The starting design was a 116-residue nanobody (VHH), modelled with all three CDR loops against a largely helical face of a tail fiber assembly protein from Enterobacteriaceae. Every structure and outcome here came from a prediction model, and binding was never measured.

Target sequence: MFKDGAVIKRIYTADEQQQQAESQKAALLSEAESVIQPLERAVRLNMATDEERSRLEAWERYSVLVSRVDPGKS

Starting nanobody: QLQLVESGGGLVQAGGSMRLSCAASGTEIIFEMGWHRQAPGKQRELVAKIEVDRTYYDDSVKGRFTISRDNTKNTVYLQMNSLKVEDTAVYYCAAKLLPDSPPDYWGQGTQVTVSS

In silico complex, binder last:
């Protein structure tokens, strides 16, 4: 049965889209954590440069942004 | 693949106002969106940007331009008030996906011309 032929595959599977979104979110949070941890350590030890402090804040804001994404709903 | 489409440019008299729009298509999470401009014979310069919840403005536009973001459509706007002839330029939307990268994506630009 056709419904505009070329569009049928786009009806697929909210479940697959949600799983991909959840995996992508987890990967992004993991990447952010890997950048944040050494920078956090440098700041805590008072060894961070001004650039490292700014970089840490940017990645922390990014991590918050990513953490608030609702996979598969938005 | 993220695509950026600008709109809203054109001709305006000095002292007037204009609003630019930039719509980002795709599902990517975007750390920063912003506007750059390039006047004839000059290098492209940052005008305004928004990083998650933080805004930045070049000194030449502070108090006159406002950047804002529509979270529901992944769209950024530049409200330009009290326009001056020196604001004449091609305005480019740019997006950066991660904090450490240069802008990853650019629009094709929209002309803003301010006549005296």
């Amino acid at each position: 049965m056709f419904k505009d032929g070329a569009v049928i595959k786009r009806i697929y599977t909210a479940d697959e889209q949600q799983q991909q979104a959840e995996s992508q979110k987890a990967a992004l949070l993991s990447e952010a954590e890997s950048v944040i941890q050494p920078l956090e350590r440098a700041v805590r030890l008072n060894m961070a440069t001004d650039e490292e402090r700014s970089r840490l804040e940017a990645w922390e804001r990014y991590s918050v942004l990513v953490s608030r994404v609702d996979p598969g709903k938005s | 693949q993220l695509q950026l489409v600008e709109s809203g440019g054109g001709l305006v008299q000095a002292g007037g106002s204009m609003r630019l729009s930039c719509a980002a298509s795709g599902t990517e999470i975007i750390f920063e969106m912003g506007w750059h401009r390039q006047a004839p014979g000059k290098q492209r310069e940052l005008v305004a940007k928004i990083e998650v919840d933080r805004t930045y403005y070049d000194d030449s536009v502070k108090g006159r331009f406002t950047i804002s973001r529509d979270n529901t459509k992944n769209t950024v706007y530049l409200q330009m008030n009290s326009l001056k002839v020196e604001d004449t330029a091609v305005y480019y939307c740019a997006a950066k996906l991660l904090p450490d990268s240069p802008p990853d994506y650019w629009g094709q630009g929209t002309q803003v011309t301010v006549s005296s």

Numbering is sequential along each chain and follows no antibody scheme. In the binder's CDR1, I29 lay against target L65, V66 and V69, and F31 against target A58 and Y62. In CDR2, V52 rested on target R61 and L65, while D53 and R54 formed salt bridges with target R61 and E57, respectively. In CDR3, L98 and P99 covered target W59 and Y62, and D100 paired with target R55 and hydrogen-bonded to W59. Each mutant was made from the best design so far, the incumbent, and compared with it.

The first mutant changed T to P at position 55, a CDR2 residue with no lasting contact with the target. It scored above the starting design and became the incumbent. The proline also stayed clear of the target, so contacts did not explain the gain. It may have stiffened the backbone next to the binder's salt-bridging D53 and R54.

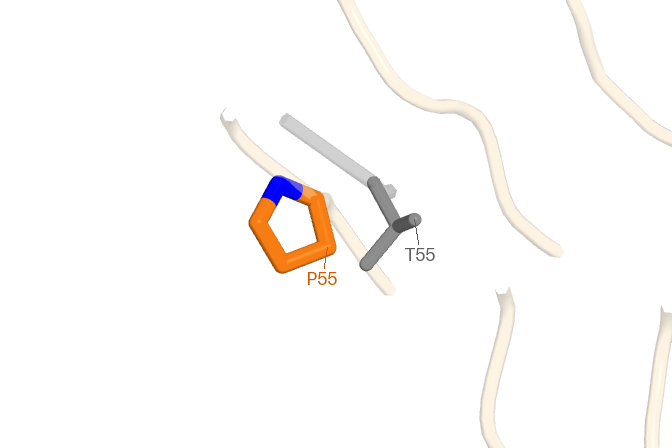
T to P at position 55, with the old side chain gray and the new one orange; target residues, blue in close-ups, are too distant to appear here. These views use one predicted model apiece and draw its polar contacts as dashes; the text follows the consensus of the predictions, so the two can differ.

Next came V to H at position 52, where the valine had rested on target R61 and L65. Predicted binding was far weaker, and the valine stayed. The histidine only grazed L65 and no longer lay against R61, which formed a salt bridge with binder E51. A larger, polar ring probably fitted poorly where a compact hydrophobic group had sat.

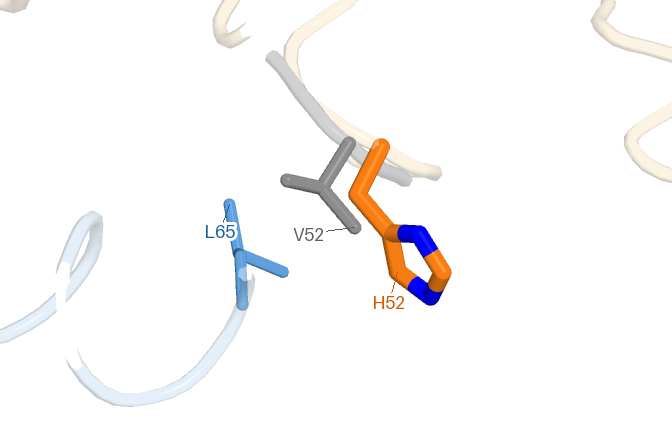
V to H at position 52 beside target L65, with the old binder superimposed on the new pose.

In CDR1, I to V at position 29 trimmed the side chain touching target L65, V66 and V69. The mutant scored about level with the incumbent and was not kept. Valine reached only L65, which suggested that the isoleucine's contacts with V66 and V69 had added little.

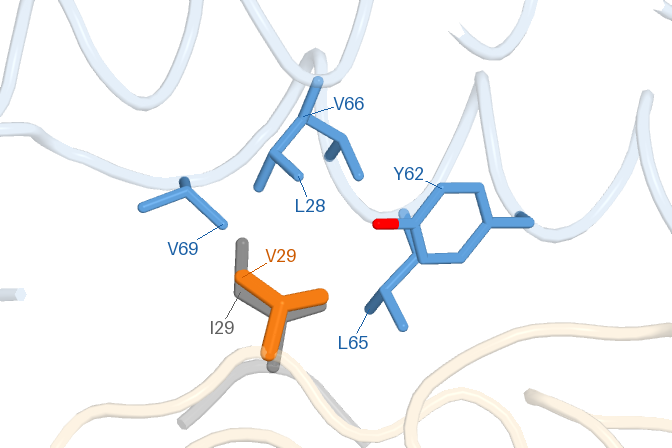
I to V at position 29, among target L28, Y62, L65, V66 and V69.

One mutant combined R to W at position 54, P to L at position 99 and D to Q at position 100. The arginine had paired with target E57, the proline had covered A58, W59 and Y62, and the aspartate had engaged R55 and W59. By the model, this design was far less likely to bind, and it was dropped. It could not be placed reliably on the target. Removing salt-bridging charges and a rigid proline could each have hurt, but their effects were not separable.

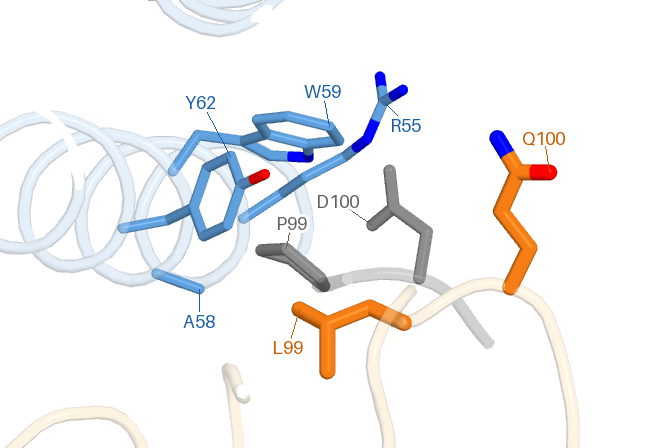
P to L at position 99 and D to Q at position 100, overlaid on the earlier pose near target R55, A58, W59 and Y62.

The mutation L to I at position 98 reshaped a CDR3 residue that, in the incumbent, leaned on target Y62. Predicted binding was essentially unchanged, so the leucine remained. Isoleucine met the same ring, and the different branching apparently mattered little.

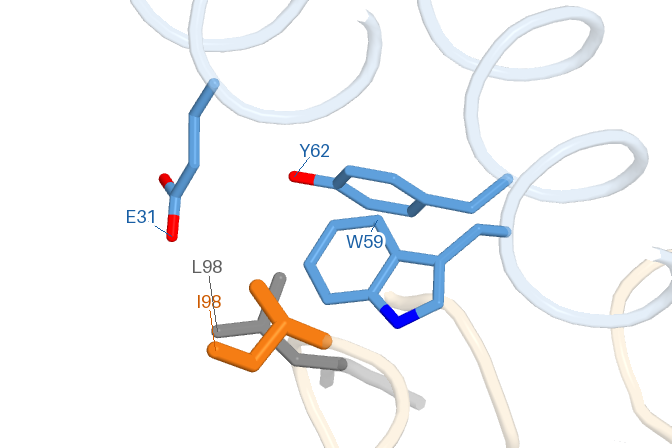
L to I at position 98, with target E31, W59 and Y62.

Its neighbour was then changed, P to W at position 99, replacing the proline seated on target A58, W59 and Y62. This was a far poorer predicted binder and was discarded. The model found no dependable arrangement for the complex. Tryptophan may have been too bulky for that seat, or the loop may have needed proline to hold its shape.

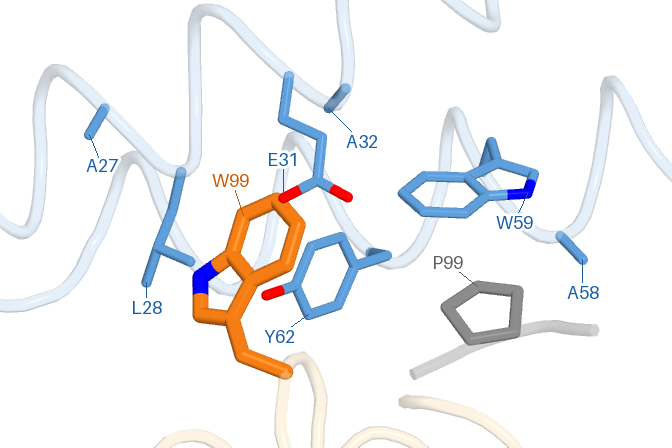
P to W at position 99, overlaid on the earlier pose, with target residues including L28, E31, A58, W59 and Y62.

Three mutations were made together: F to Y at position 31, L to N at position 98 and P to I at position 103. The phenylalanine had touched target A58 and Y62 and the leucine Y62, while the CDR3 proline had no persistent partner. The modelled interaction got stronger, and all three passed into the new incumbent. Binder Y31 kept the old ring's contacts, N98 lay against both W59 and Y62, and I103 stayed off the target. Elsewhere, binder I29 gained target L28, and D100 stopped packing against target R55. The loops may have settled more favorably, though no single mutation could be credited.

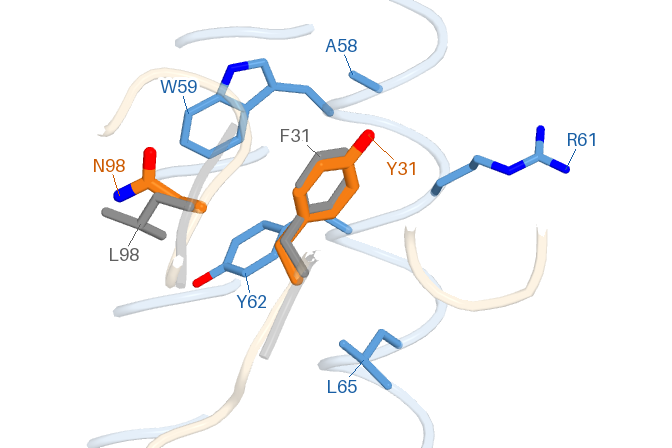
F to Y at position 31 and L to N at position 98, facing target A58, W59, R61, Y62 and L65.

Y to P at position 31 then removed the aromatic ring lying on target A58 and Y62. The mutant scored far below the incumbent and was set aside. Proline touched only Y62, and binder N98 lost its own contact with that residue, although D100 again lay against target R55. The ring probably filled space that proline could not, and proline may also have distorted CDR1.

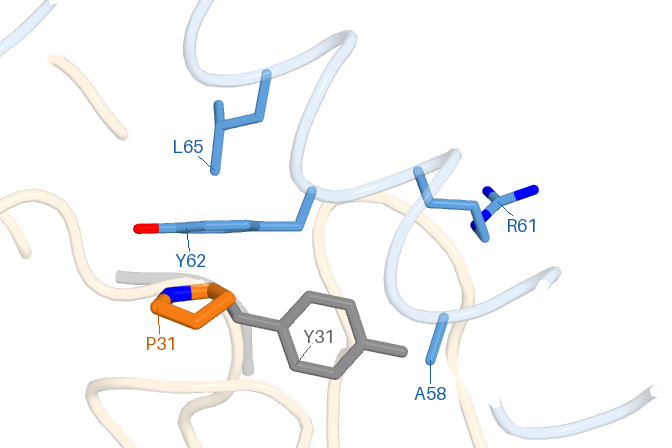
Y to P at position 31, with target A58, R61, Y62 and L65.

Another mutant carried I to F at position 29, N to T at position 98 and S to R at position 101. The isoleucine had contacted target L28, L65, V66 and V69, the asparagine W59 and Y62, and the CDR3 serine nothing consistently. Predicted binding was much weaker, and none of the three was kept. Binder F29 sat on target Y62, V66 and V69, T98 retained only W59, and R101 found no partner. Binder Y31 also came off target A58 and V52 off R61, while E51 paired with R61. Packing seemed disturbed across the loops, but the blame could not be assigned to one mutation.

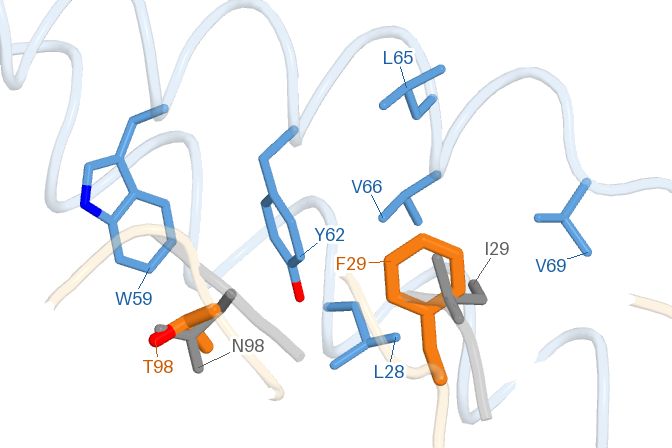
I to F at position 29 and N to T at position 98, with target L28, W59, Y62, L65, V66 and V69.

With V to Y at position 52, an aromatic ring replaced the valine that touched target R61 and L65. The result was a poorer predicted binder, and the incumbent stood. Tyrosine kept L65 but lost R61, which paired with binder E51, and binder Y31 lost target A58. The larger side chain plausibly nudged its neighbours out of place.

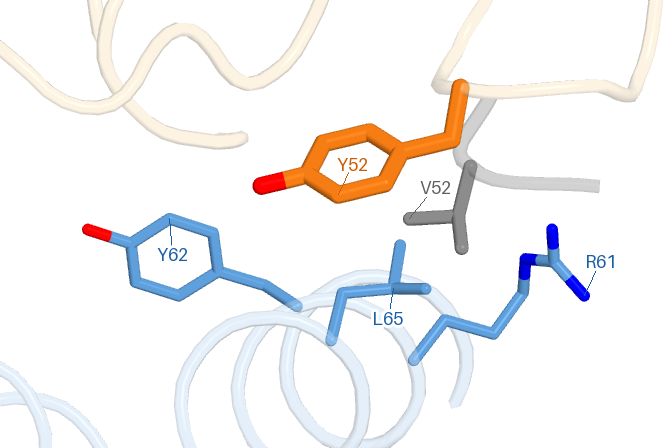
V to Y at position 52, beside target R61, Y62 and L65.

V to M at position 52 put a flexible hydrophobic chain at the same spot on target R61 and L65. The modelled interaction got much weaker, so valine was again retained. Methionine touched only L65. Binder I29 lost L65, Y31 lost target A58, and the salt bridge from D53 to target R61 disappeared. Taken with histidine and tyrosine, this suggested that the site needed valine's compact shape as well as its hydrophobicity.

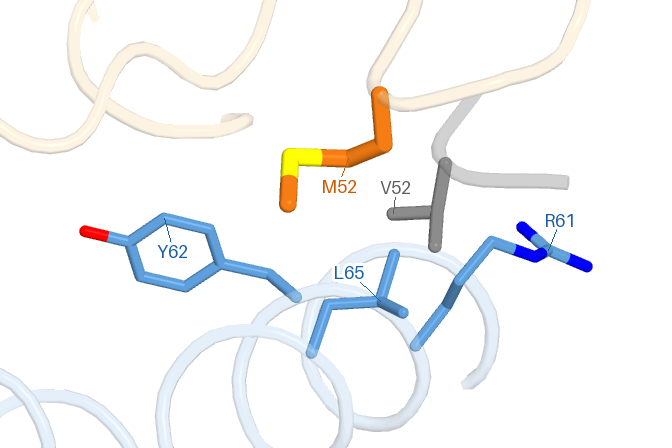
V to M at position 52, beside target R61, Y62 and L65.

Back in CDR1, I to Y at position 29 replaced the residue resting on target L28, L65, V66 and V69. This mutant was more likely to bind, by the model, and took over as incumbent. Tyrosine gave up L65, kept L28, V66 and V69, and extended to target Q24 and K25. Binder E28 also came to rest on V69. The long ring with its polar tip probably suited a site where hydrophobic residues bordered polar ones, letting it span both helical segments.

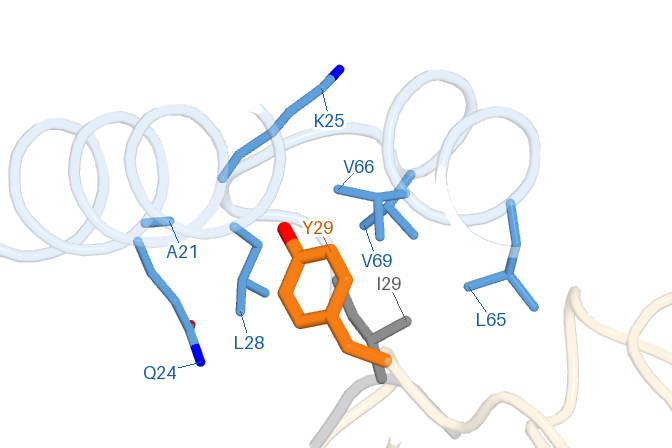
I to Y at position 29, with target A21, Q24, K25, L28, L65, V66 and V69.

D to I at position 53 exchanged the CDR2 aspartate that paired with target R61 for a hydrophobic residue. The design scored far below the incumbent and was not carried forward. Isoleucine made no stable contact with the target, so the lost salt bridge was the likeliest cause.

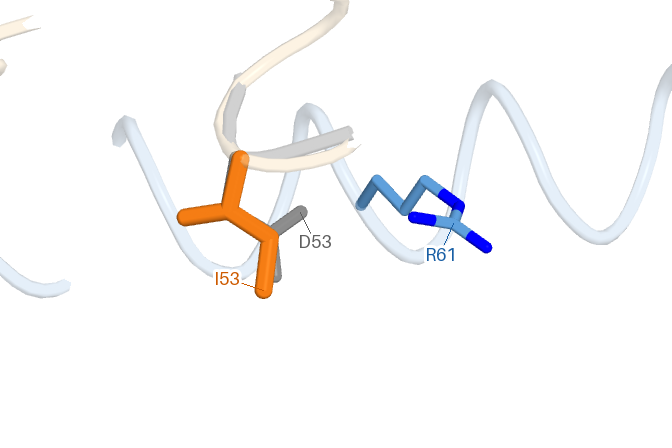
D to I at position 53, next to target R61.

The next mutant joined E to M at position 28, E to W at position 51 and R to V at position 54. Binder E28 had touched target V69, E51 in CDR2 had brushed R61, and R54 had paired with E57 while lying along R61 despite their like charges. It was a much poorer predicted binder and was dropped. Its placement was too uncertain for contacts to be read. Losing the bridge to E57 or crowding CDR2 with tryptophan might have contributed, but neither was tested alone.

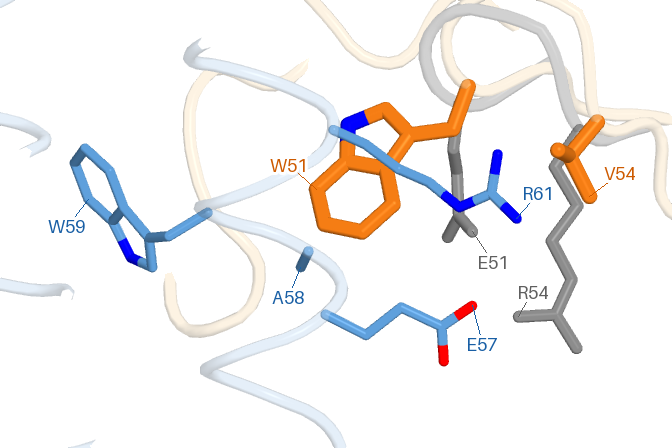
E to W at position 51 and R to V at position 54, overlaid on the earlier pose near target E57, A58, W59 and R61.

E to D at position 28 was combined with P to L at position 99 and D to Y at position 100. The glutamate had lain on target V69 and the proline on A58, W59 and Y62, while the aspartate had bonded to R55 and W59. Predicted binding was far weaker, leaving the incumbent in place. Once more the model gave no trustworthy pose. Every mutant lacking binder P99 shared that result, which pointed to the proline, although the other mutations here could also have mattered.

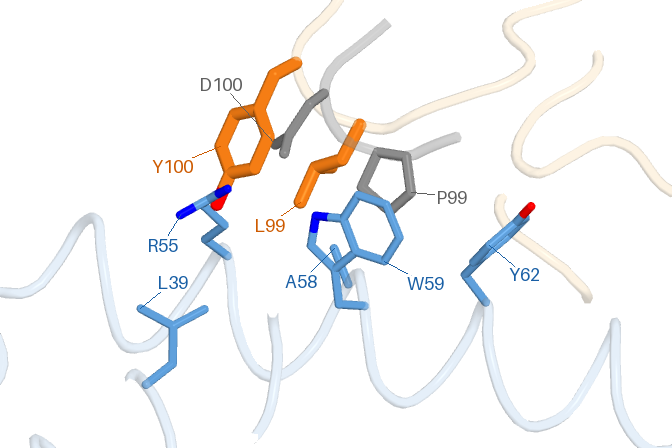
P to L at position 99 and D to Y at position 100, overlaid on the earlier pose near target L39, R55, A58, W59 and Y62.

Y to M at position 29 swapped out the ring that spanned target Q24, K25, L28, V66 and V69. By the model, the mutant was much less likely to bind, and the tyrosine stayed. Methionine fell back on L28, L65, V66 and V69, the patch isoleucine had used, and binder E28 lost V69. Hydrophobic contact there apparently could not replace the reach to Q24 and K25.

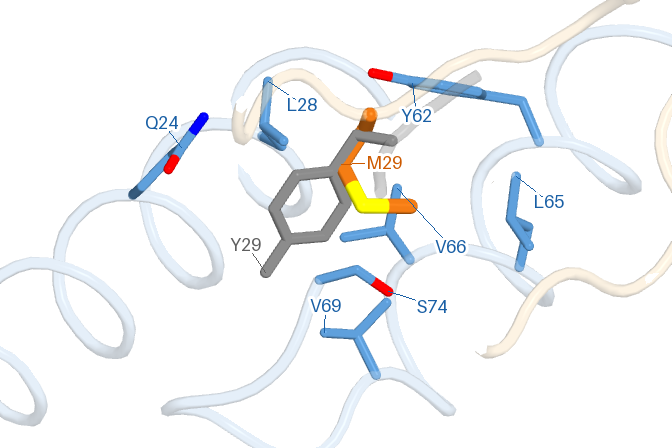
Y to M at position 29, with target residues including Q24, L28, L65, V66 and V69.

At the adjacent residue, E to Y at position 28 replaced the glutamate lying against target V69. The mutant scored below the incumbent and was not adopted. The new tyrosine touched target A21 as well as V69, and binder Y29 gained a hydrogen bond to the A21 backbone. These added contacts did not explain the decline.

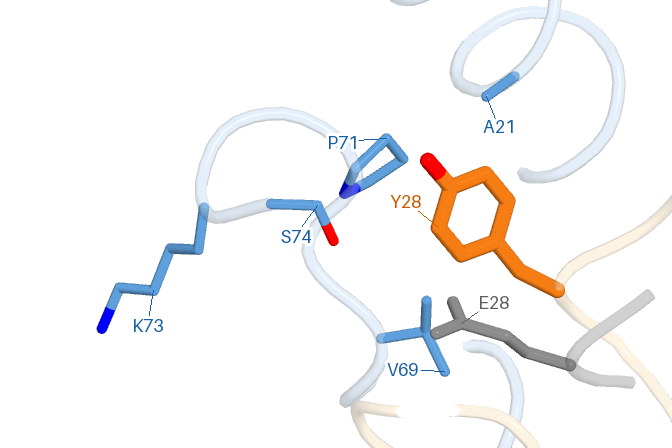
E to Y at position 28, with target A21, V69, P71, K73 and S74.

Y to F at position 29 removed only the hydroxyl from the side chain contacting target Q24, K25, L28, V66 and V69. The modelled interaction got far weaker, and the incumbent was retained. Phenylalanine left Q24, K25 and L28 and lay on Y62, L65, V66 and V69. Binder E28 lost target V69, Y31 lost A58, and R54 lost its salt bridge to E57, though D100 regained packing with R55. The hydroxyl probably helped orient the ring toward the polar edge of the site, even though the incumbent showed no specific hydrogen bond from it.

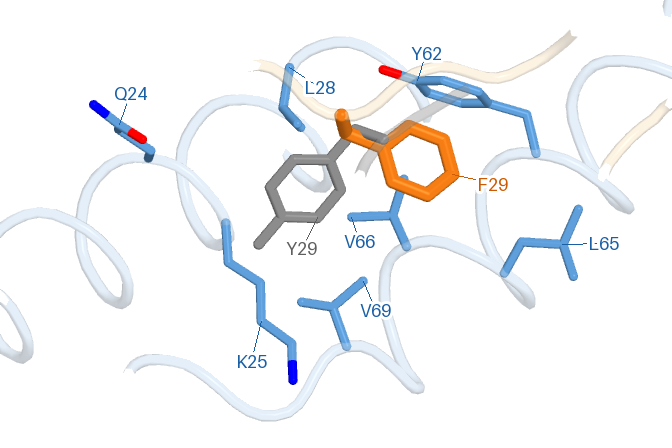
Y to F at position 29, with target Q24, K25, L28, Y62, L65, V66 and V69.

The best design overall was the incumbent established by I to Y at position 29. It also carried F to Y at position 31, T to P at position 55, L to N at position 98 and P to I at position 103. It was a far better predicted binder than the starting nanobody, and its interface was modelled with confidence.

Final nanobody: QLQLVESGGGLVQAGGSMRLSCAASGTEYIYEMGWHRQAPGKQRELVAKIEVDRPYYDDSVKGRFTISRDNTKNTVYLQMNSLKVEDTAVYYCAAKLNPDSPIDYWGQGTQVTVSS

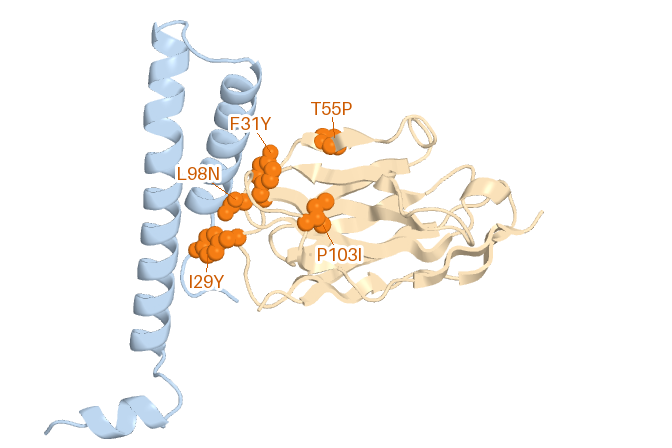
The whole final complex, with the target pale blue, the binder pale orange and the side chains that differ from the start as orange spheres.

For this target, the predictions favored a binder that covered the helical face from A58 to V66 and met the nearby charges with opposite ones. In CDR1 they favored tyrosine at position 29, reaching from target V66 and V69 across to Q24, K25 and L28, and an aromatic ring at position 31 over target A58 and Y62. In CDR2 they favored a compact valine at position 52 and an aspartate at position 53 to pair with target R61. In CDR3 they favored proline at position 99, seated on target A58, W59 and Y62.

Binder R54 and D100, paired with target E57 and R55, also looked worth keeping, though they were only changed alongside other residues. Position 98 was more tolerant, accepting leucine, isoleucine or, in combination, asparagine. Proline at position 55 helped without a direct contact. The predictions argued against larger side chains at positions 52 and 99, proline at position 31, methionine or phenylalanine in place of Y29, and trading salt bridges for hydrophobic residues. Extra contact was not enough to strengthen predicted binding, as tyrosine at position 28 showed.